The target was a cyclase from the Terrabacteria group, possibly a single domain of it.

Target sequence: MSTLHVEHKVTDFNAWKKVFDADPAERKKNGVRSYRVNRAVDDPNYIMMDLEFDSTDTAKAFLGKLRKVWQTPQAAAQIGEGTPQVHIAETVETKTL

Starting minibinder sequence: SPKFNREDLEEILRILKRGFDEVGEASDEVAVIRDRVKARIDASGGKSKADIALYAFALDILDDFFVMRQELVFRRVQTEQMLEQN

Modelled complex:
Amino acid sequence: MSTLHVEHKVTDFNAWKKVFDADPAERKKNGVRSYRVNRAVDDPNYIMMDLEFDSTDTAKAFLGKLRKVWQTPQAAAQIGEGTPQVHIAETVETKTL
Amino acid sequence: SPKFNREDLEEILRILKRGFDEVGEASDEVAVIRDRVKARIDASGGKSKADIALYAFALDILDDFFVMRQELVFRRVQTEQMLEQN
């Protein structure tokens, strides 16, 4: 399992969430097995999400598509300021306590 | 805020939804070509430089459609918000 971690500002969380929920990315078709969307308690317009993939290669391919979206004026307006911070991670341990 | 003609906004919304579906259909057709070229590359052991280039080209087109879907949804949500605030 590989995780694509993405975090960035949004200008309006509710508007961002409406676009996300419409799923123009076709997340399932593009290899996303599950995801979690969080937002910062101390800044509700700062999102943090983890997208889970079967492989690092599929996570990298999806990130490449997102980077092209982030170059558009509409995405820039939705983000407002700052640059998305991204990491692709390998799971090295999972434990429930 | 401006008062927009509601029927025009509703027509724009219908057009954006149709455009989204059409882009999806075109993208699915290119994906078939991508898969066919990939199968040919695999069958040839990667020996066709033309097919390797064609595969990369198909991927670029699919990425363009990915971006177009996002843009159409941005406009759809914007149009819905304009209708709600009108």
């Amino acid at each position: 399992m590989s995780t694509l971690h993405v975090e960035h500002k949004v200008t309006d969380f509710n508007a961002w969430k409406k676009v996300f929920d419409a799923d123009p990315a076709e997340r399932k078709k593009n290899g996303v097995r599950s995801y979690r969307v969080n937002r910062a308690v101390d800044d509700p317009n700062y999102i943090m999400m983890d997208l889970e993939f079967d492989s690092t290669d599929t996570a990298k391919a999806f990130l490449g598509k997102l980077r092209k979206v982030w170059q558009t004026p509409q995405a820039a307006a939705q983000i407002g300021e700052g640059t998305p911070q991204v990491h692709i991670a390998e799971t090295v341990e999972t434990k429930t306590l | 805020s401006p008062k927009f003609n509601r029927e025009d906004l509703e027509e724009i919304l219908r057009i954006l939804k149709r455009g989204f579906d059409e882009v999806g259909e075109a993208s699915d057709e290119v994906a078939v070509i991508r898969d066919r070229v990939k199968a040919r590359i695999d069958a040839s052991g990667g020996k066709s430089k033309a097919d390797i280039a064609l595969y990369a080209f198909a991927l670029d087109i699919l990425d363009d459609f990915f971006v177009m879907r996002q843009e159409l949804v941005f406009r759809r949500v914007q149009t819905e918000q304009m209708l709600e605030q009108n």

All structures and binding outcomes were predicted by computation, not measured.

## Mutant 1

The binder received lysine in place of Val73, a second-helix residue that rested against target Val19, Ala22 and Pro24. Once lysine was introduced, predicted binding became far weaker, and the starting sequence remained the working design. Lys73 hydrogen-bonded to the backbone of target Ala22 but lost Val19, and contacts elsewhere disappeared. A long, charged side chain probably fitted this nonpolar patch poorly.

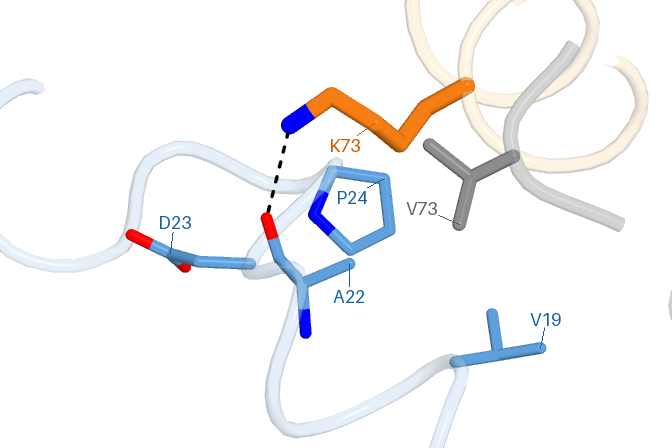
Lysine (orange) in place of Val73 (gray), with target Val19, Ala22, Asp23 and Pro24 (blue). Dashes in these pictures mark polar contacts in a single prediction; the text counts only contacts that most of the models share.

## Mutant 2

Isoleucine, glutamine, lysine and aspartate stood in place of Gln70, Glu71, Arg75 and Val77, respectively. Gln70 had touched target Pro24 and Val69, Glu71 and marginally Arg75 target Gln74, and Val77 target Lys18 and Val19. Against the working design, this mutant was predicted to bind far more weakly. Asp77 formed a salt bridge with target Lys18 but left Val19, as did binder Val73. Lost nonpolar contact may have outweighed the new charge pairing.

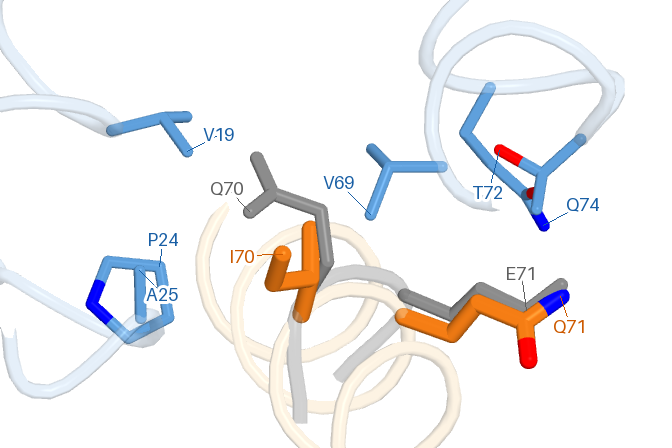
Isoleucine and glutamine in place of Gln70 and Glu71, with target Pro24, Val69 and Gln74.

## Mutant 3

Tryptophan, arginine and asparagine went in place of Asp28, Gln70 and Phe74. On the target, Asp28 had paired with Lys29, Gln70 had touched Pro24 and Val69, and Phe74 had covered Val19, Gln74, Ala75 and Gln78. The modelled complex was far looser than with the working design. No reliable binding geometry emerged, so contacts could not explain the loss.

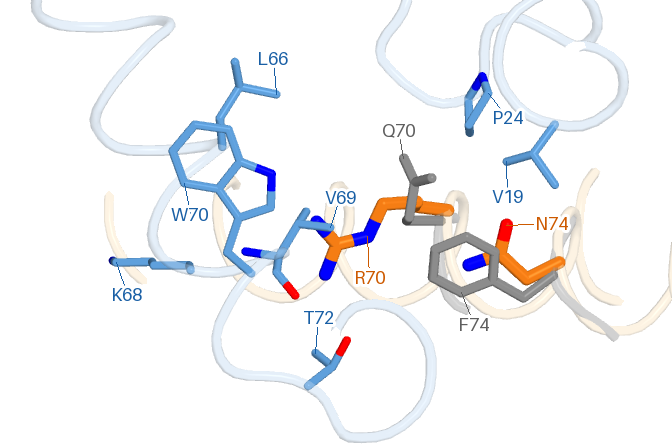
Arginine and asparagine in place of Gln70 and Phe74, overlaid on the working design's pose, with target Val19, Pro24 and Val69.

## Mutant 4

This mutant carried tyrosine, histidine and isoleucine in place of Phe20, Phe66 and Val67. Phe20 had touched target Pro24; Phe66, target Ala25, Phe62, Lys65 and Val69; and Val67, target Lys68 and Val69. The predicted outcome was no real change in binding, and nothing was adopted. His66 lost target Phe62, while Tyr20 traded target Pro24 for a backbone hydrogen bond to Ala22 and Ile67 added target Thr72. Gains and losses may have cancelled.

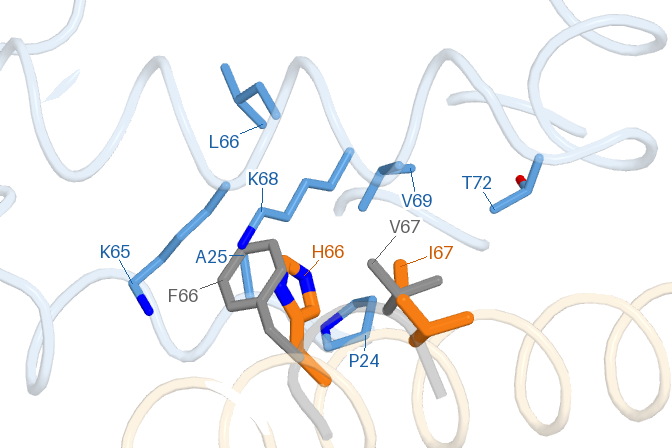
Histidine and isoleucine in place of Phe66 and Val67, with target Ala25, Lys65, Val69 and Thr72.

## Mutant 5

Methionine was put in place of Gln70, which lay against target Pro24 and Val69. This mutant was predicted to bind far less tightly than the working design. Met70 touched the same residues, so the contacts left the loss unexplained.

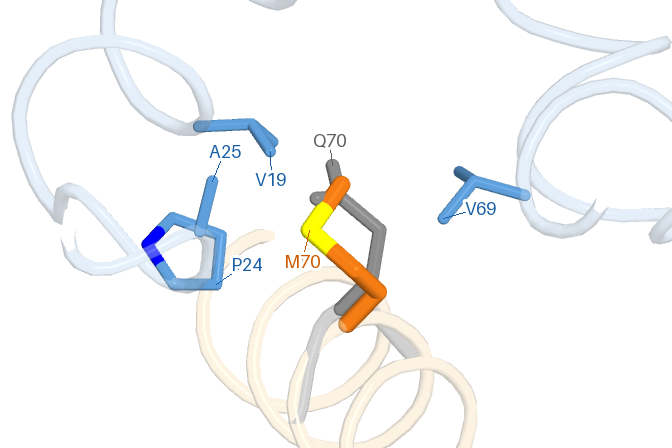
Methionine in place of Gln70, with target Pro24 and Val69.

## Mutant 6

The binder received alanine in place of Val73, which contacted target Val19, Ala22 and Pro24. With alanine introduced, it became a tighter predicted binder and the new working design. Ala73 kept only target Pro24, against which binder Arg69 now also rested. The smaller side chain may have let the helix settle better against this target loop.

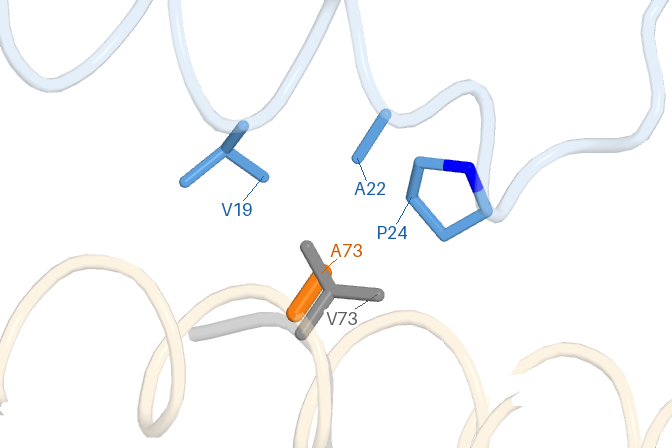
Alanine in place of Val73, with target Val19, Ala22 and Pro24.

## Mutant 7

Glycine, isoleucine, tyrosine and leucine stood in place of Ala50, Phe74, Arg75 and Met82. Phe74 had covered target Val19, Gln74, Ala75 and Gln78, Arg75 had grazed target Gln74, and the others lacked lasting contacts. Compared with the working design, predicted binding was about the same, and the mutant was set aside. Ile74 lost target Ala75, whereas Tyr75 hydrogen-bonded to target Gln74, possibly an even exchange.

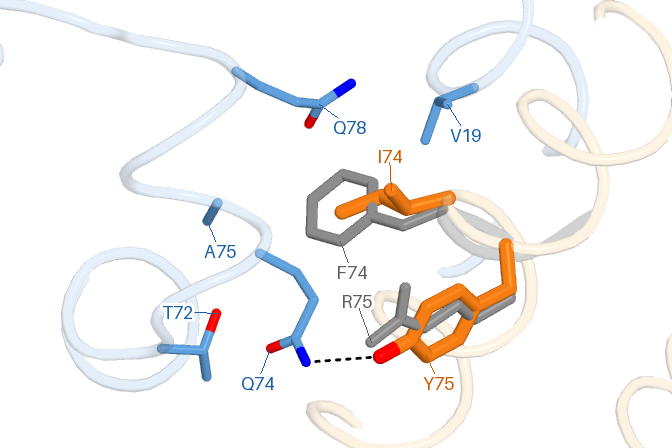
Isoleucine and tyrosine in place of Phe74 and Arg75, with target Val19, Gln74, Ala75 and Gln78.

## Mutant 8

Lysine and isoleucine went in place of Asp63 and Phe66, and methionine in place of both Gln70 and Arg75. Asp63 had paired with target Lys65 and Lys68, Phe66 and Gln70 had spanned the target surface from Pro24 and Ala25 to Val69, and Arg75 had grazed target Gln74. The resulting complex was predicted to be far looser than the working design's. The salt bridges vanished, and Ile66 lost target Phe62, Leu66 and Val69, although Met70 added target Val19 and Ala75. Repulsion between lysines and removal of the ring plausibly contributed, as did Met70, already unfavorable alone.

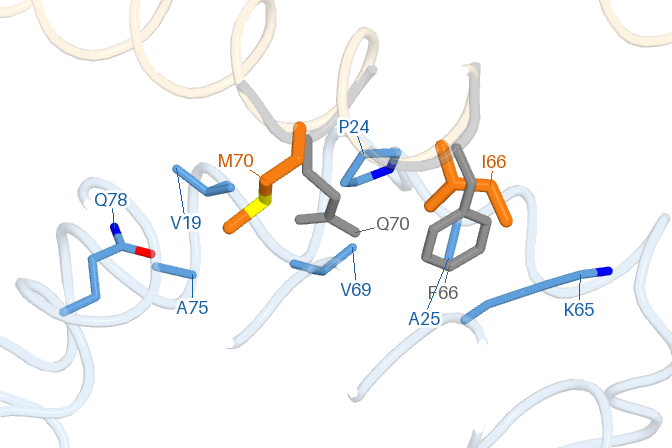
Isoleucine and methionine in place of Phe66 and Gln70, with target Pro24, Ala25, Lys65 and Val69.

## Mutant 9

This mutant carried leucine, glycine, glutamine and valine in place of Asp28, Asp63, Glu71 and Phe74. The aspartates had paired with target Lys29, Lys65 and Lys68, Glu71 had brushed target Thr72 and Gln74, and Phe74 had covered the patch around target Ala75. The computed outcome was a loss of binding relative to the working design. Gln71 and Gln70 gained hydrogen bonds to target Gln74 and Gln78, respectively, but Val74 lost target Ala75. Removal of the aspartates' salt bridges was a likely cause.

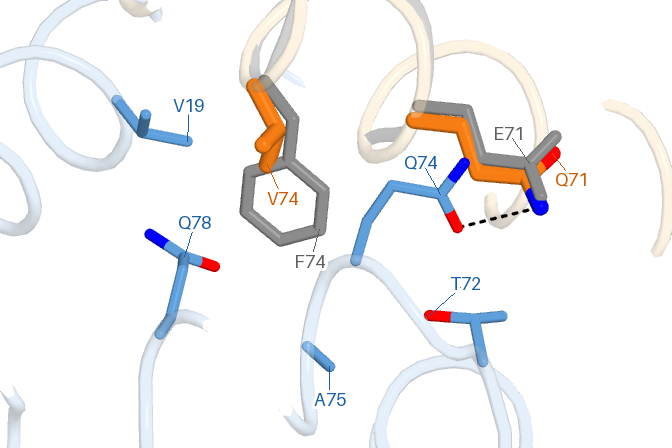
Valine and glutamine in place of Phe74 and Glu71, with target Val19, Gln74 and Gln78.

## Mutant 10

Tyrosine, glycine, asparagine and isoleucine stood in place of Phe4, Ala50, Leu59 and Phe74. Only Phe74 had consistently touched the target, at Val19, Gln74, Ala75 and Gln78. The mutant was predicted to bind more tightly than the working design and replaced it. Ile74 lost target Ala75, and binder Gln70 gained a hydrogen bond to target Gln78. Gly50 and Ile74 had brought no gain in mutant 7, so Tyr4 or Asn59 may have helped indirectly.

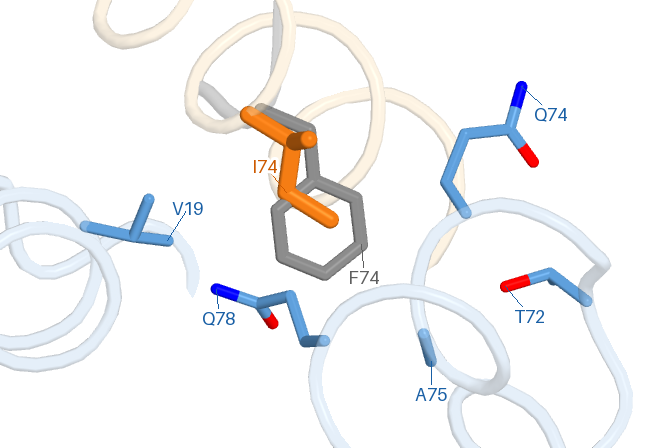
Isoleucine in place of Phe74, with target Val19, Gln74, Ala75 and Gln78.

## Mutant 11

Serine, alanine and phenylalanine went in place of Ala31, Val37 and Gln70. The first two, in the first helix, lacked stable target contacts; Gln70 had touched target Pro24 and Val69 and hydrogen-bonded to Gln78. Once these substitutions were introduced, predicted binding tightened, and all were carried forward. Phe70 lay against target Pro24, Ala25 and Val69, and binder Gln81 gained a hydrogen bond to target Asp12. The rigid ring probably suited this nonpolar surface, though it was not tested alone.

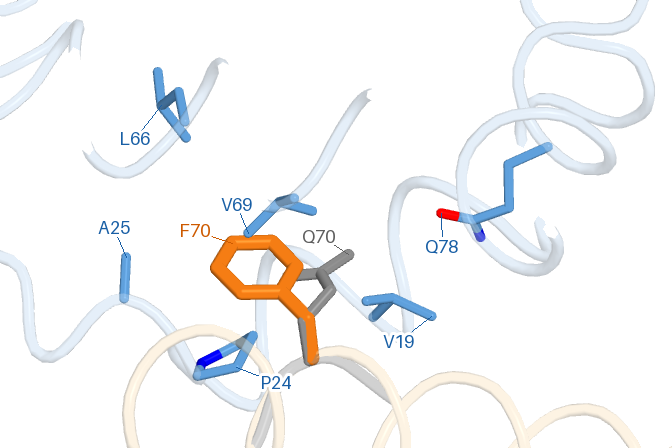
Phenylalanine in place of Gln70, with target Pro24, Ala25 and Val69.

## Mutant 12

Glutamine, valine and phenylalanine returned in place of Phe70, Ala73 and Ile74. Phe70 had touched target Pro24, Ala25 and Val69; Ala73, target Pro24; and Ile74, target Val19, Gln74 and Gln78. Against the working design, predicted binding was far weaker. Gln70 kept only target Val69, and the bond to target Asp12 disappeared, although Val73 and Phe74 broadened their contacts. Positions 70 and 73 seemed the likeliest causes, given the earlier gains.

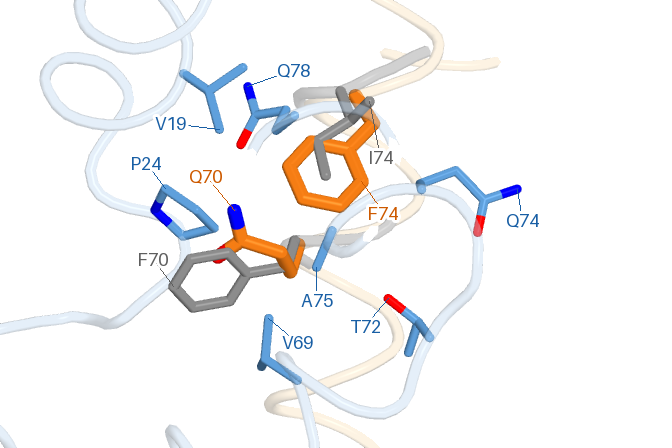
Phenylalanine and glutamine in place of Ile74 and Phe70, with target Val19, Pro24, Val69 and Gln74.

## Mutant 13

Phenylalanine returned in place of Tyr4 and Ile74, valine in place of Ala37, and glutamine in place of Phe70. Only Phe70 and Ile74 had engaged the target, around its Pro24 and Val19, respectively. The modelled complex was looser than with the working design. Gln70 lost target Ala25, Phe74 lost target Val19, and contacts with target Ala15 and Asp12 lapsed. The result again suggested a benefit from Phe70.

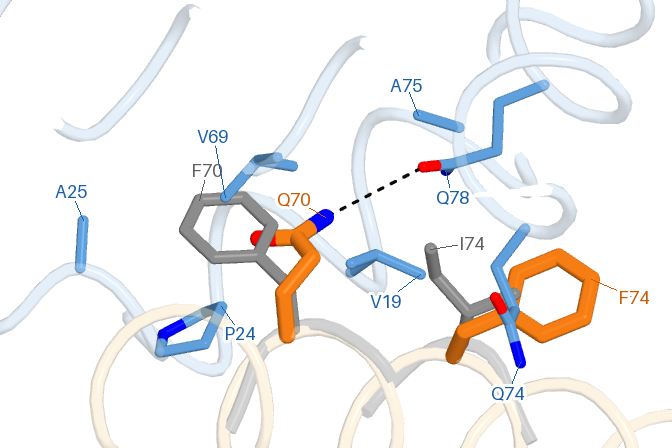
Glutamine and phenylalanine in place of Phe70 and Ile74, with target Val19, Pro24, Ala25 and Gln78.

## Mutant 14

The sole substitution was phenylalanine in place of Ile74, which touched target Val19, Gln74 and Gln78. The predicted outcome was essentially unchanged binding, and the working design kept isoleucine. Phe74 added target Val69 and Ala75, while binder Val67 lost target Val69 and binder Gln81 lost target Asp12. The position apparently tolerated either hydrophobic residue.

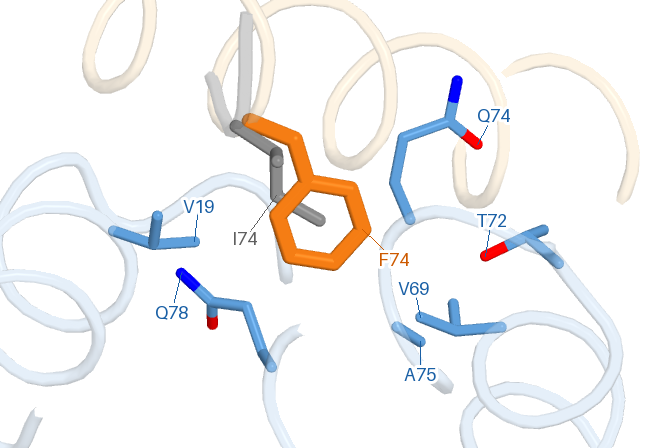
Phenylalanine in place of Ile74, with target Val19, Val69, Gln74, Ala75 and Gln78.

## Mutant 15

Histidine, leucine, proline and methionine stood in place of Phe70, Ala73, Arg75 and Val77. Phe70 and Ala73 had both met target Pro24, Arg75 had grazed target Gln74, and Val77 had touched target Ala15, Lys18 and Val19. This mutant was predicted to bind far less tightly than the working design. His70 kept its predecessor's contacts and Leu73 added target Val19 and Ala22, but Met77 lost target Ala15, and binder Gln81 and Glu84 lost their polar links. Proline may have distorted the helix, and leucine may have crowded the interface.

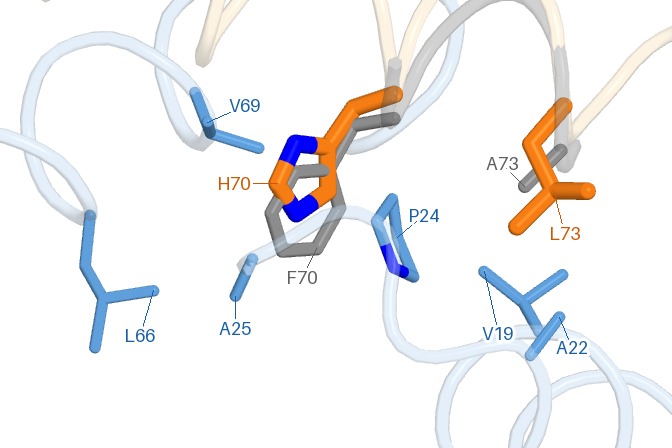
Histidine and leucine in place of Phe70 and Ala73, with target Val19, Ala22, Pro24 and Val69.

## Mutant 16

Histidine, tryptophan and phenylalanine went in place of Arg69, Arg76 and Gln81. Arg69 had hydrogen-bonded to the backbone of target Pro24 and paired with Glu26, Arg76 had brushed target Ala22, and Gln81 had bonded to target Asp12. With these substitutions, the binder became a weaker predicted binder than the working design. His69 kept the backbone bond but not the salt bridge, Trp76 rested on target Ala22, and Phe81 exchanged target Asp12 for Ala15 and Lys18. The added packing apparently did not repay the lost polar interactions.

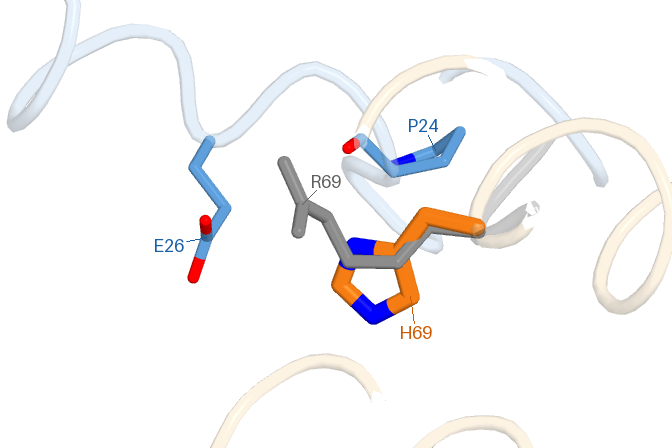
Histidine in place of Arg69, with target Pro24 and Glu26.

## Final design and target preferences

Mutant 11 was the best design, with far tighter predicted binding than the start. It carried Tyr4, Ser31, Ala37, Gly50, Asn59, Phe70, Ala73 and Ile74.

Final sequence: SPKYNREDLEEILRILKRGFDEVGEASDEVSVIRDRAKARIDASGGKSKGDIALYAFANDILDDFFVMRFELAIRRVQTEQMLEQN

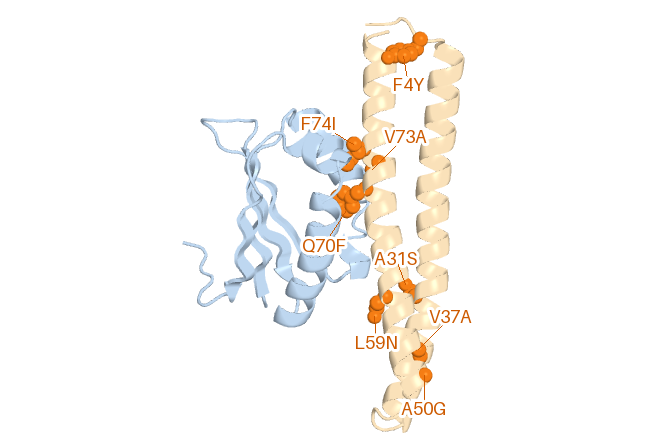
The final complex, with the target pale blue, the binder pale orange and substituted side chains as orange spheres.

The predictions favored a helix presenting a nonpolar face to target Val19, Pro24, Ala25 and Val69. On the binder, this meant phenylalanine at 70, a small alanine at 73, isoleucine or phenylalanine at 74, and probably a ring at 66 and compact hydrophobic residues at 67 and 77. Of the retained substitutions, only Ala73 showed a gain in isolation.

Around that face, the predictions favored keeping complementary polar residues: binder Asp63 for target Lys65 and Lys68, Asp28 for target Lys29, Arg69 for target Glu26, Glu84 for target Lys18, and Gln81 for target Asp12, although none was tested alone. They disfavored methionine at binder position 70 and lysine at 73. Combined substitutions also argued against other bulky residues at 73, charge at 77, removal of the salt bridges and proline within the binding helix.